# Shaping a nanobody against a DUF1330 protein

A single serine lies in a loop amid an otherwise helical patch on a DUF1330 domain-containing protein from Betaproteobacteria. With the valines, glutamine and charged residues around it, it forms the site for a 116-residue nanobody. Every structure and change in binding described here comes from computational prediction, with no laboratory measurement.

Target sequence, possibly one domain of the protein: MPAYIVVDTVIKNEAEMEQYKLRAKPLVEKFGGQYLARGGQLVVKEHKLWSPTRIVLLRFDSVKQAEDFYESVEYQELLPVSRKAADRTFLIVEGIE

Starting nanobody: EVQLVESGGGLVQAGGSLRLFCAASGFTLSDGLVAWLRQAPGKRREWVALINRHGRTSYADSVKDRFTISRDNAKNTVSLQMNSLKPEDTAIYFCARLINYEEWLWGQGTQVTVSS

Predicted complex (target, then binder):
């Protein structure tokens, strides 16, 4: 069963965000992840649960692979850069396909 | 009451080995992310090793191939085998367990001192 990481991001510091993006992409790929959306046009129809602003969508082959990525030393070391760069919601959801 | 208790720290000569243990009470270690971190005098706390609920391990570059994290589910412990110790490995070593989102339960730490 594939897994999807969904990230909603409110950018606070553009320079830190660029540093995060540069370091994050090769790490995602190292763990077998694939970007399906990365801050493209977002059309919000309803927002009673939360008001998303910038969506990143990643595909992994399993929840296990997605967790191995997030729970690596390399990604844990990158989290402080992410926190300076943005506020975010970060989810892993098991997919159908 | 939930607790993490580290043990196995001490004084060792450079090139020696130590094995640290982290024992959990009040919860199961194998169903979540467990870490070893360390803090040397005057430095920030740094990640040393991680083991996740799937058994996947991850290491900081500075300890790779010298340190091994492992889990004993029967004893509800996580250990850190530290080989080829160097004076720069001198630090307080902490066991930590992710308990909720970005919240970590910390042990009190165990001192490791590596003499020349």

Residues are numbered sequentially along each chain, not by an antibody scheme. Substitutions are always in the nanobody, and each mutant is compared with the parent sequence, the best design up to that point.

In the starting model, CDR2 supplies most of the contacts. Its N52, R53, H54 and R56 face a largely acidic stretch of the target (K64, E67, D68 and E71), while its L50 and S58 lie against target S72 and V73. Elsewhere, CDR1 residue L33 rests on target E71, framework W47 meets target Q76, and CDR3 residue E102 forms a salt bridge with target R83.

## L50→K

L50→K ranks far worse than the parent sequence. Leucine lies against target S72 and V73, but with lysine the model finds no reliable binding pose. Placing a charge against the valine probably costs water contacts that nothing repays. L50 stays.

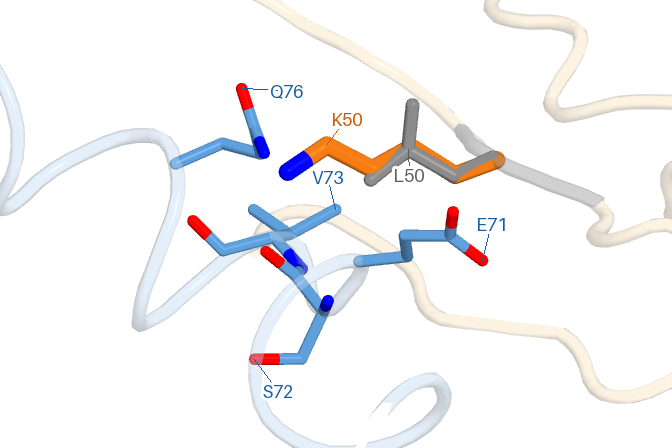
L50→K overlaid on the parent pose near target E71, S72, V73 and Q76, with the old side chain gray, the new one orange and target residues blue. Each close-up shows one of several predicted models, with close polar atoms joined by dashes; the text goes by what most predictions agree on, which may be fewer bonds.

## R53→A/R56→S

R53→A/R56→S is predicted to improve binding. Alanine gives up the salt bridge to target E67 and makes no lasting contact. At position 56, a salt bridge to target D68 gives way to hydrogen bonds with both K64 and D68. A small hydroxyl can donate and accept hydrogen bonds, which may suit these oppositely charged neighbors, though this mutant cannot separate the two substitutions. It becomes the parent sequence.

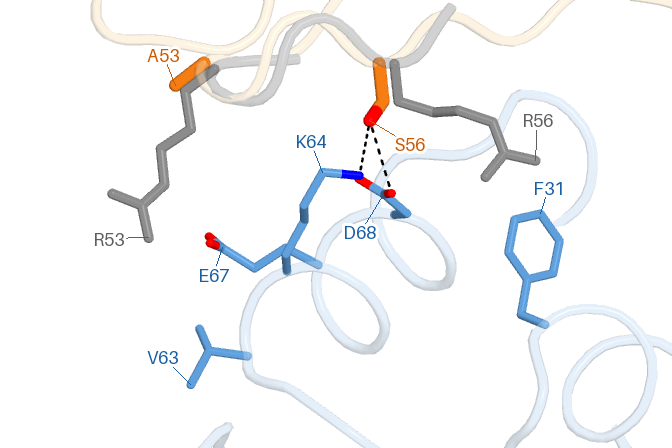
R53→A/R56→S with target F31, V63, K64, E67 and D68.

## V34→T/H54→W

V34→T/H54→W strongly underperforms in silico and is discarded. In the parent, H54 lies against target K64 and E67 and hydrogen-bonds to the latter, while CDR1 residue V34 has no regular target contact. The mutant has no dependable pose. Threonine might disturb the nanobody's own packing, or tryptophan might fit poorly in this setting.

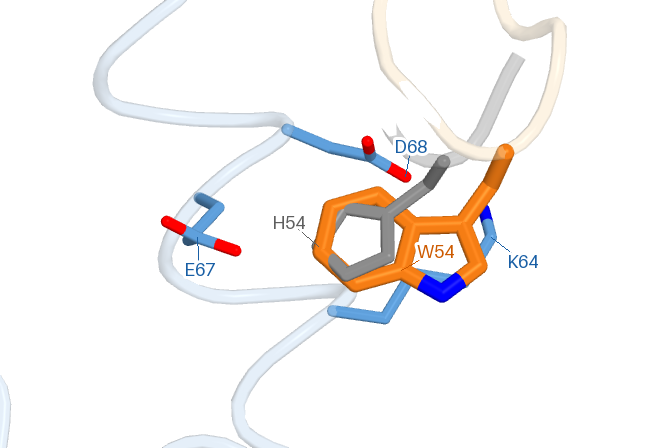
H54→W beside target K64, E67 and D68.

## L50→V/H54→W/Y59→D

L50→V/H54→W/Y59→D is favored by the calculation. Valine keeps the contacts with target S72 and V73 but does not reach Q76, which the parent's leucine now touches. Tryptophan preserves histidine's contacts, including the hydrogen bond to target E67, and extends to V63. CDR2 position 59 only grazes target V73 with either residue.

The larger ring plausibly helps by covering more nonpolar surface while still offering an NH donor, but no substitution can take sole credit. Since W54 is accommodated here, suspicion for the previous result shifts toward V34→T. All three substitutions carry forward.

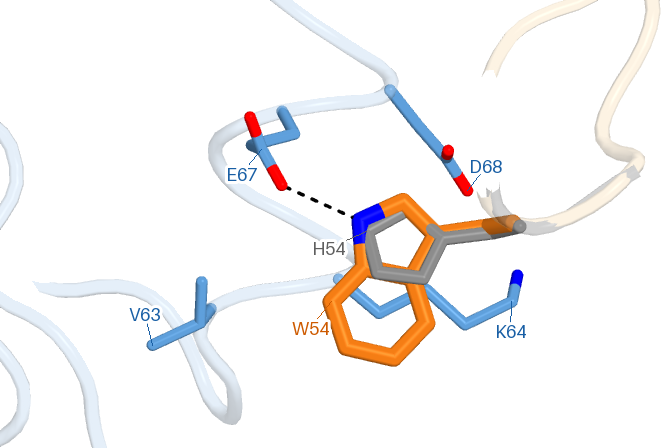
H54→W with target V63, K64, E67 and D68.

## V50→P/S56→T

V50→P/S56→T is predicted to destabilize the complex severely, and no trustworthy pose emerges. Proline replaces a contact with target S72 and V73 and may distort the start of CDR2. Threonine keeps a hydroxyl, but its extra methyl could crowd the hydrogen bonds to target K64 and D68. The parent is retained.

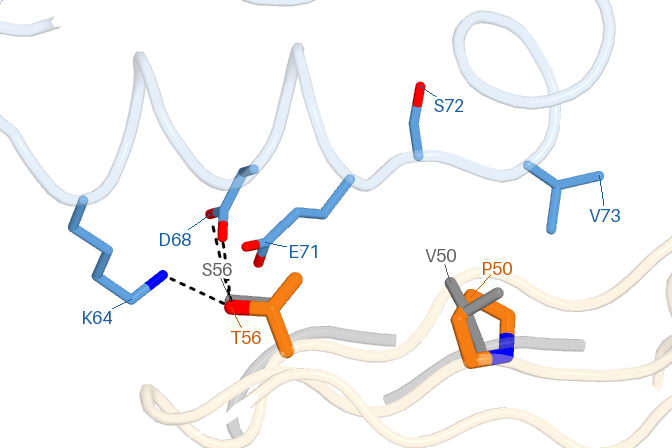
V50→P/S56→T near target K64, D68, E71, S72 and V73.

## A53→R

A53→R outperforms the parent in silico and replaces it. Where alanine has no lasting contact, arginine restores the salt bridge to target E67. This substitution is made alone, so the gain belongs to it. It also suggests that R53→A/R56→S owed its advantage to the serine, although the surrounding sequence has since changed.

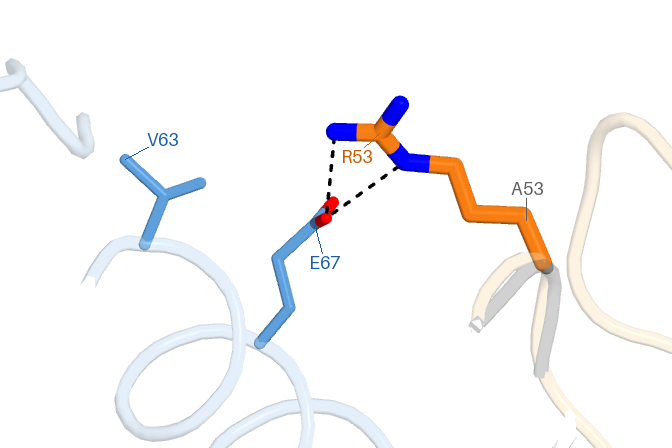
A53→R with target V63 and E67.

## L33→N/V50→N

L33→N/V50→N ranks far below the parent and is dropped. N33 still rests on target E71, as leucine does. N50 trades valine's contact with target V73 for a hydrogen bond to the backbone of E71. A new hydrogen bond need not be a net gain, since an amide must shed water to form it, and here it may not repay the lost nonpolar contact.

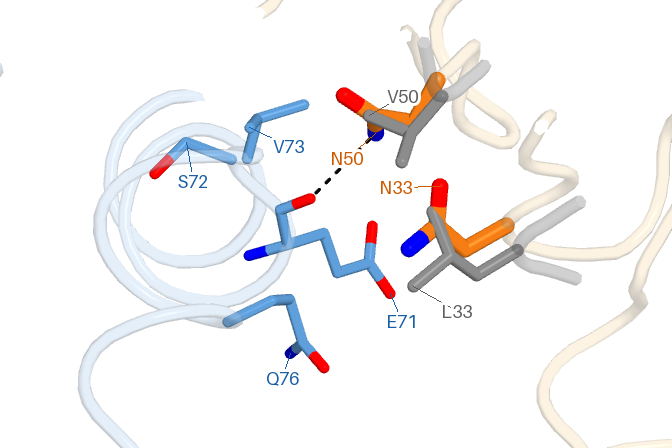
L33→N/V50→N among target E71, S72, V73 and Q76.

## L33→S/V50→H

The calculation heavily disfavors L33→S/V50→H, which yields no convincing pose. Serine offers much less surface to target E71 than leucine, and histidine brings a larger, polar ring to target V73. Either could be responsible, and L33 and V50 both remain.

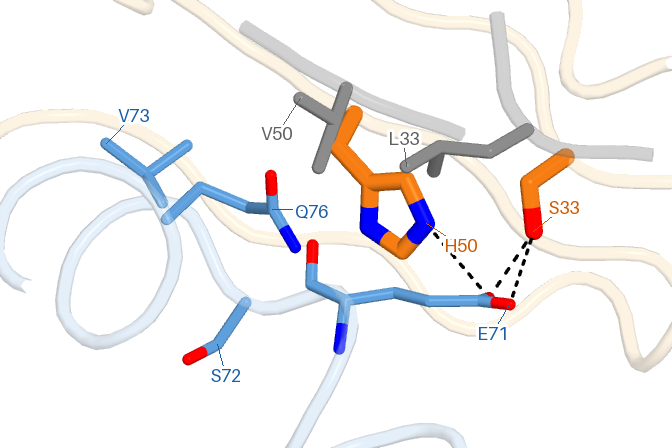
L33→S/V50→H near target E71, S72, V73 and Q76.

## S56→D

S56→D is predicted to impair binding greatly. Serine hydrogen-bonds to target K64 and D68, whereas the aspartate mutant cannot be placed reliably. A carboxylate could pair with the lysine, but it would also sit near D68, with no hydrogen to donate. Repulsion from this acidic stretch is the likely explanation, and serine is kept.

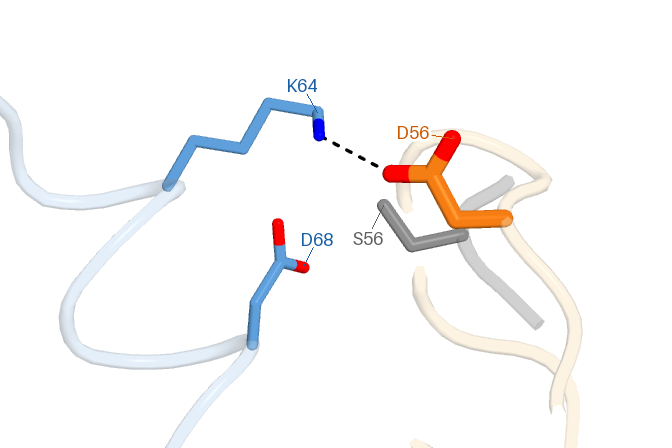
S56→D beside target K64 and D68.

## V50→P/N52→R/S56→R

V50→P/N52→R/S56→R falls far behind in silico, with no settled pose, and is rejected. Arginines might seem natural partners for an acidic surface, but the compact N52 already hydrogen-bonds to target D68 and E71, and a long replacement may not fit. The mutant also alters the contacts with target V73 and K64. Because the starting design accommodates R56, the other two substitutions are stronger suspects.

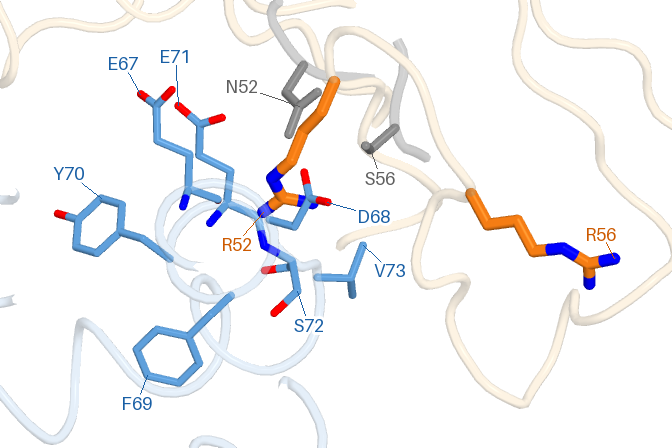
N52→R and S56→R overlaid on the parent pose, with target E67, D68, F69, Y70, E71, S72 and V73.

## L29→F

L29→F ranks about level with the parent. Neither side chain at this CDR1 position makes steady contact with the target, so the aromatic ring has no evident partner there. The parent keeps L29.

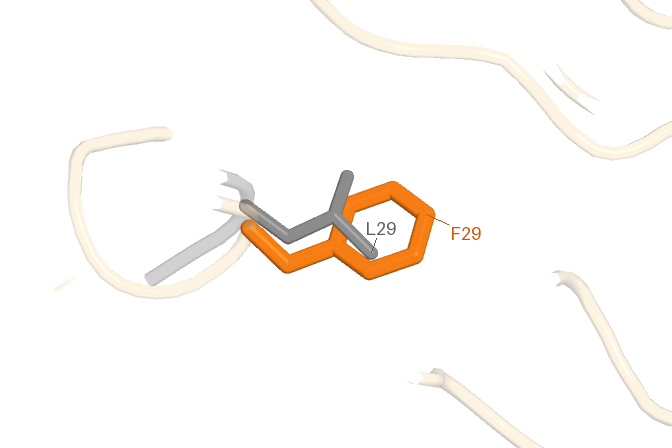
L29→F, with no target residue close enough to be drawn.

## L33→M/N52→R

L33→M/N52→R is predicted to destabilize the complex sharply and is set aside. Methionine is a fairly conservative replacement for the leucine on target E71, while arginine removes the short amide linking target D68 and E71. As in the other R52 mutant, no credible pose is found, though neither tests that arginine alone.

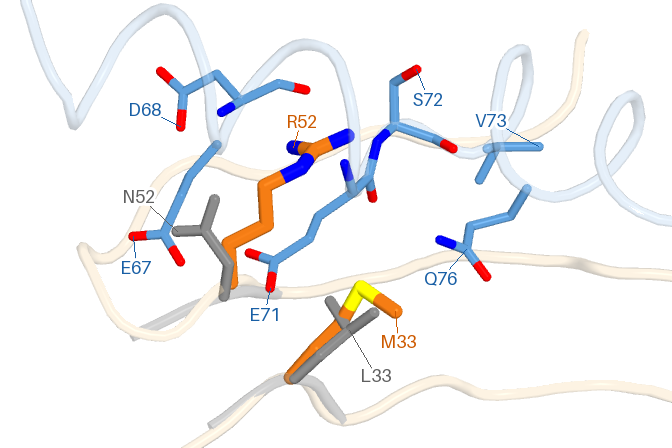
L33→M/N52→R overlaid on the parent pose, with target E67, D68, E71, S72, V73 and Q76.

## L33→M/D59→Y

L33→M/D59→Y leaves predicted binding essentially unchanged, so the parent stands. Methionine keeps the contact with target E71 and reaches Q76, while nanobody N52 loses its hydrogen bond to E71. These effects may offset each other. Position 59 again only brushes target V73. With M33 tolerated here, N52→R becomes the likelier cause of the preceding loss.

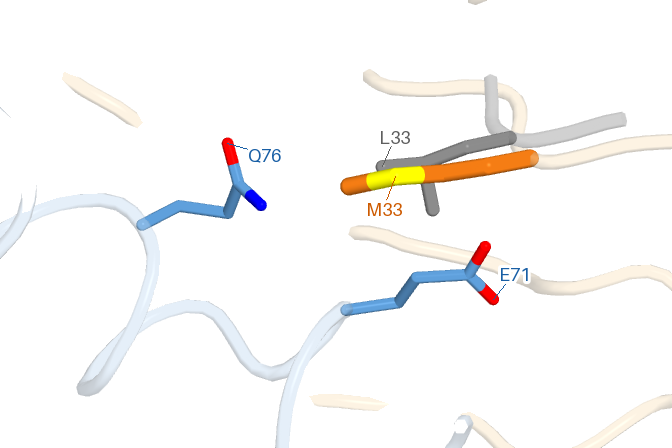
L33→M with target E71 and Q76.

## L33→I/V50→G

L33→I/V50→G is strongly disfavored by the calculation and is not kept. Isoleucine still lies on target E71, but glycine has no side chain to meet V73. Nanobody W47 picks up a contact with V73 and loses one with target E77. The interface appears to rearrange around the vacancy without making up for it, although the branching of I33 could also contribute.

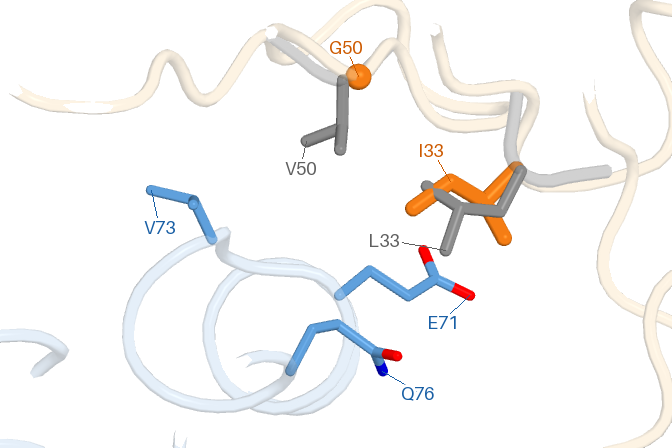
L33→I/V50→G with target E71, V73 and Q76.

## R53→L/S56→G

R53→L/S56→G ranks much worse and has no reliable pose. Leucine cannot form the salt bridge to target E67, and glycine lacks the hydroxyl for target K64 and D68. Designs with A53 hold a pose without that salt bridge, so its loss alone probably does not explain the result. The parent is unchanged.

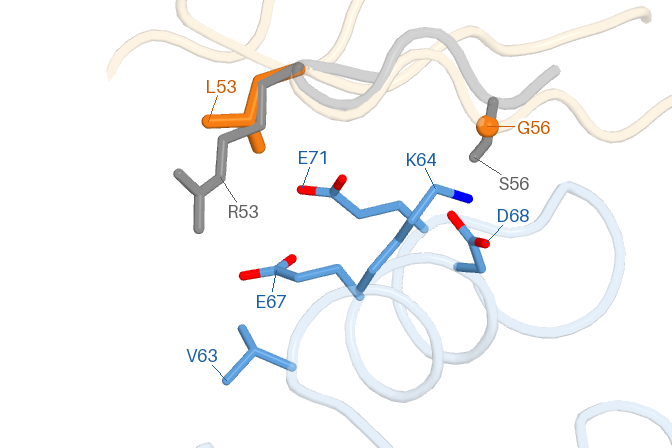
R53→L/S56→G near target V63, K64, E67, D68 and E71.

## L33→G/W54→T

L33→G/W54→T underperforms by a wide margin in silico, leaving the pose uncertain. Glycine removes the side chain on target E71, and threonine is probably too short to cover V63 and K64 while bonding to E67 as tryptophan does. Shrinking both may cost too much contact surface. Neither substitution is adopted.

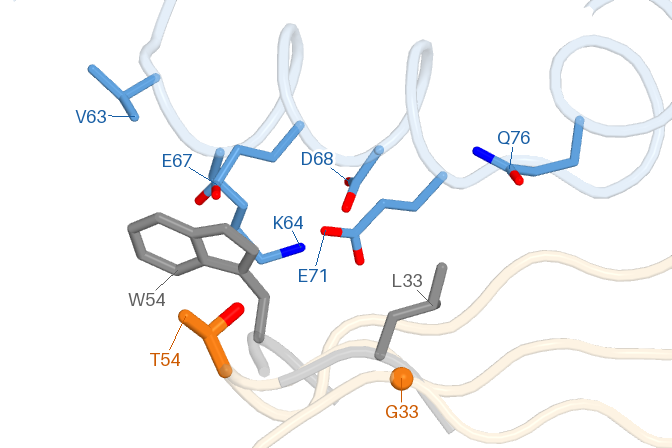
L33→G/W54→T near target V63, K64, E67, D68, E71 and Q76.

## W54→D/S58→Y/E102→W

W54→D/S58→Y/E102→W is predicted to impair binding severely and gives no dependable pose. Aspartate replaces the ring on target V63 and K64 and brings a negative charge toward E67. Tyrosine adds bulk where serine nestles against target S72 and V73 and hydrogen-bonds to the V73 backbone. Tryptophan cannot keep the salt bridge to target R83. Any of these could account for the loss, and the parent is retained.

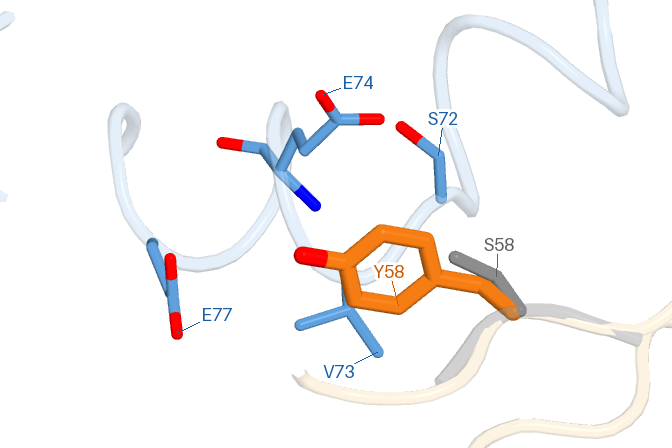
S58→Y overlaid on the parent pose, with target S72, V73, E74 and E77.

## The resulting design

The best design overall is the parent established by A53→R. It differs from the start by L50→V/H54→W/R56→S/Y59→D, ranks far better in silico and has a confidently modelled interface.

Final nanobody: EVQLVESGGGLVQAGGSLRLFCAASGFTLSDGLVAWLRQAPGKRREWVAVINRWGSTSDADSVKDRFTISRDNAKNTVSLQMNSLKPEDTAIYFCARLINYEEWLWGQGTQVTVSS

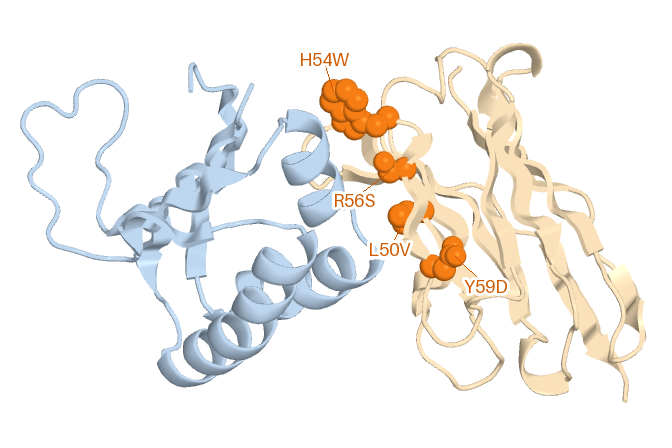
The final complex, with the target pale blue, the nanobody pale orange and side chains that differ from the start as orange spheres.

## What the predictions favor

CDR2 carries the modelled interface. Along the target's acidic stretch, the predictions favor arginine at nanobody position 53 for E67, a compact amide at 52 for D68 and E71, and serine at 56 for K64 and D68. At 54, they favor a ring with a hydrogen-bond donor, with tryptophan covering target V63 and K64 while bonding to E67. Against target V73, they favor an aliphatic side chain at 50, valine or leucine, alongside the small S58.

Around this core, leucine or methionine at nanobody position 33 rests on target E71, W47 lies on target Q76 and E77, and E102 pairs with target R83. W47 is never varied and positions 58 and 102 change only together, so their requirements are less certain. Positions 29 and 59 appear to matter little.

The clearest things to avoid are lysine at 50 and aspartate at 56, each strongly disfavored on its own. Combined substitutions also argue against polar residues, proline or glycine at 50, arginine at 52, and small residues at 33 or 54. On this target, the calculation appears to reward complementary charge only where the side chain's size and position also fit.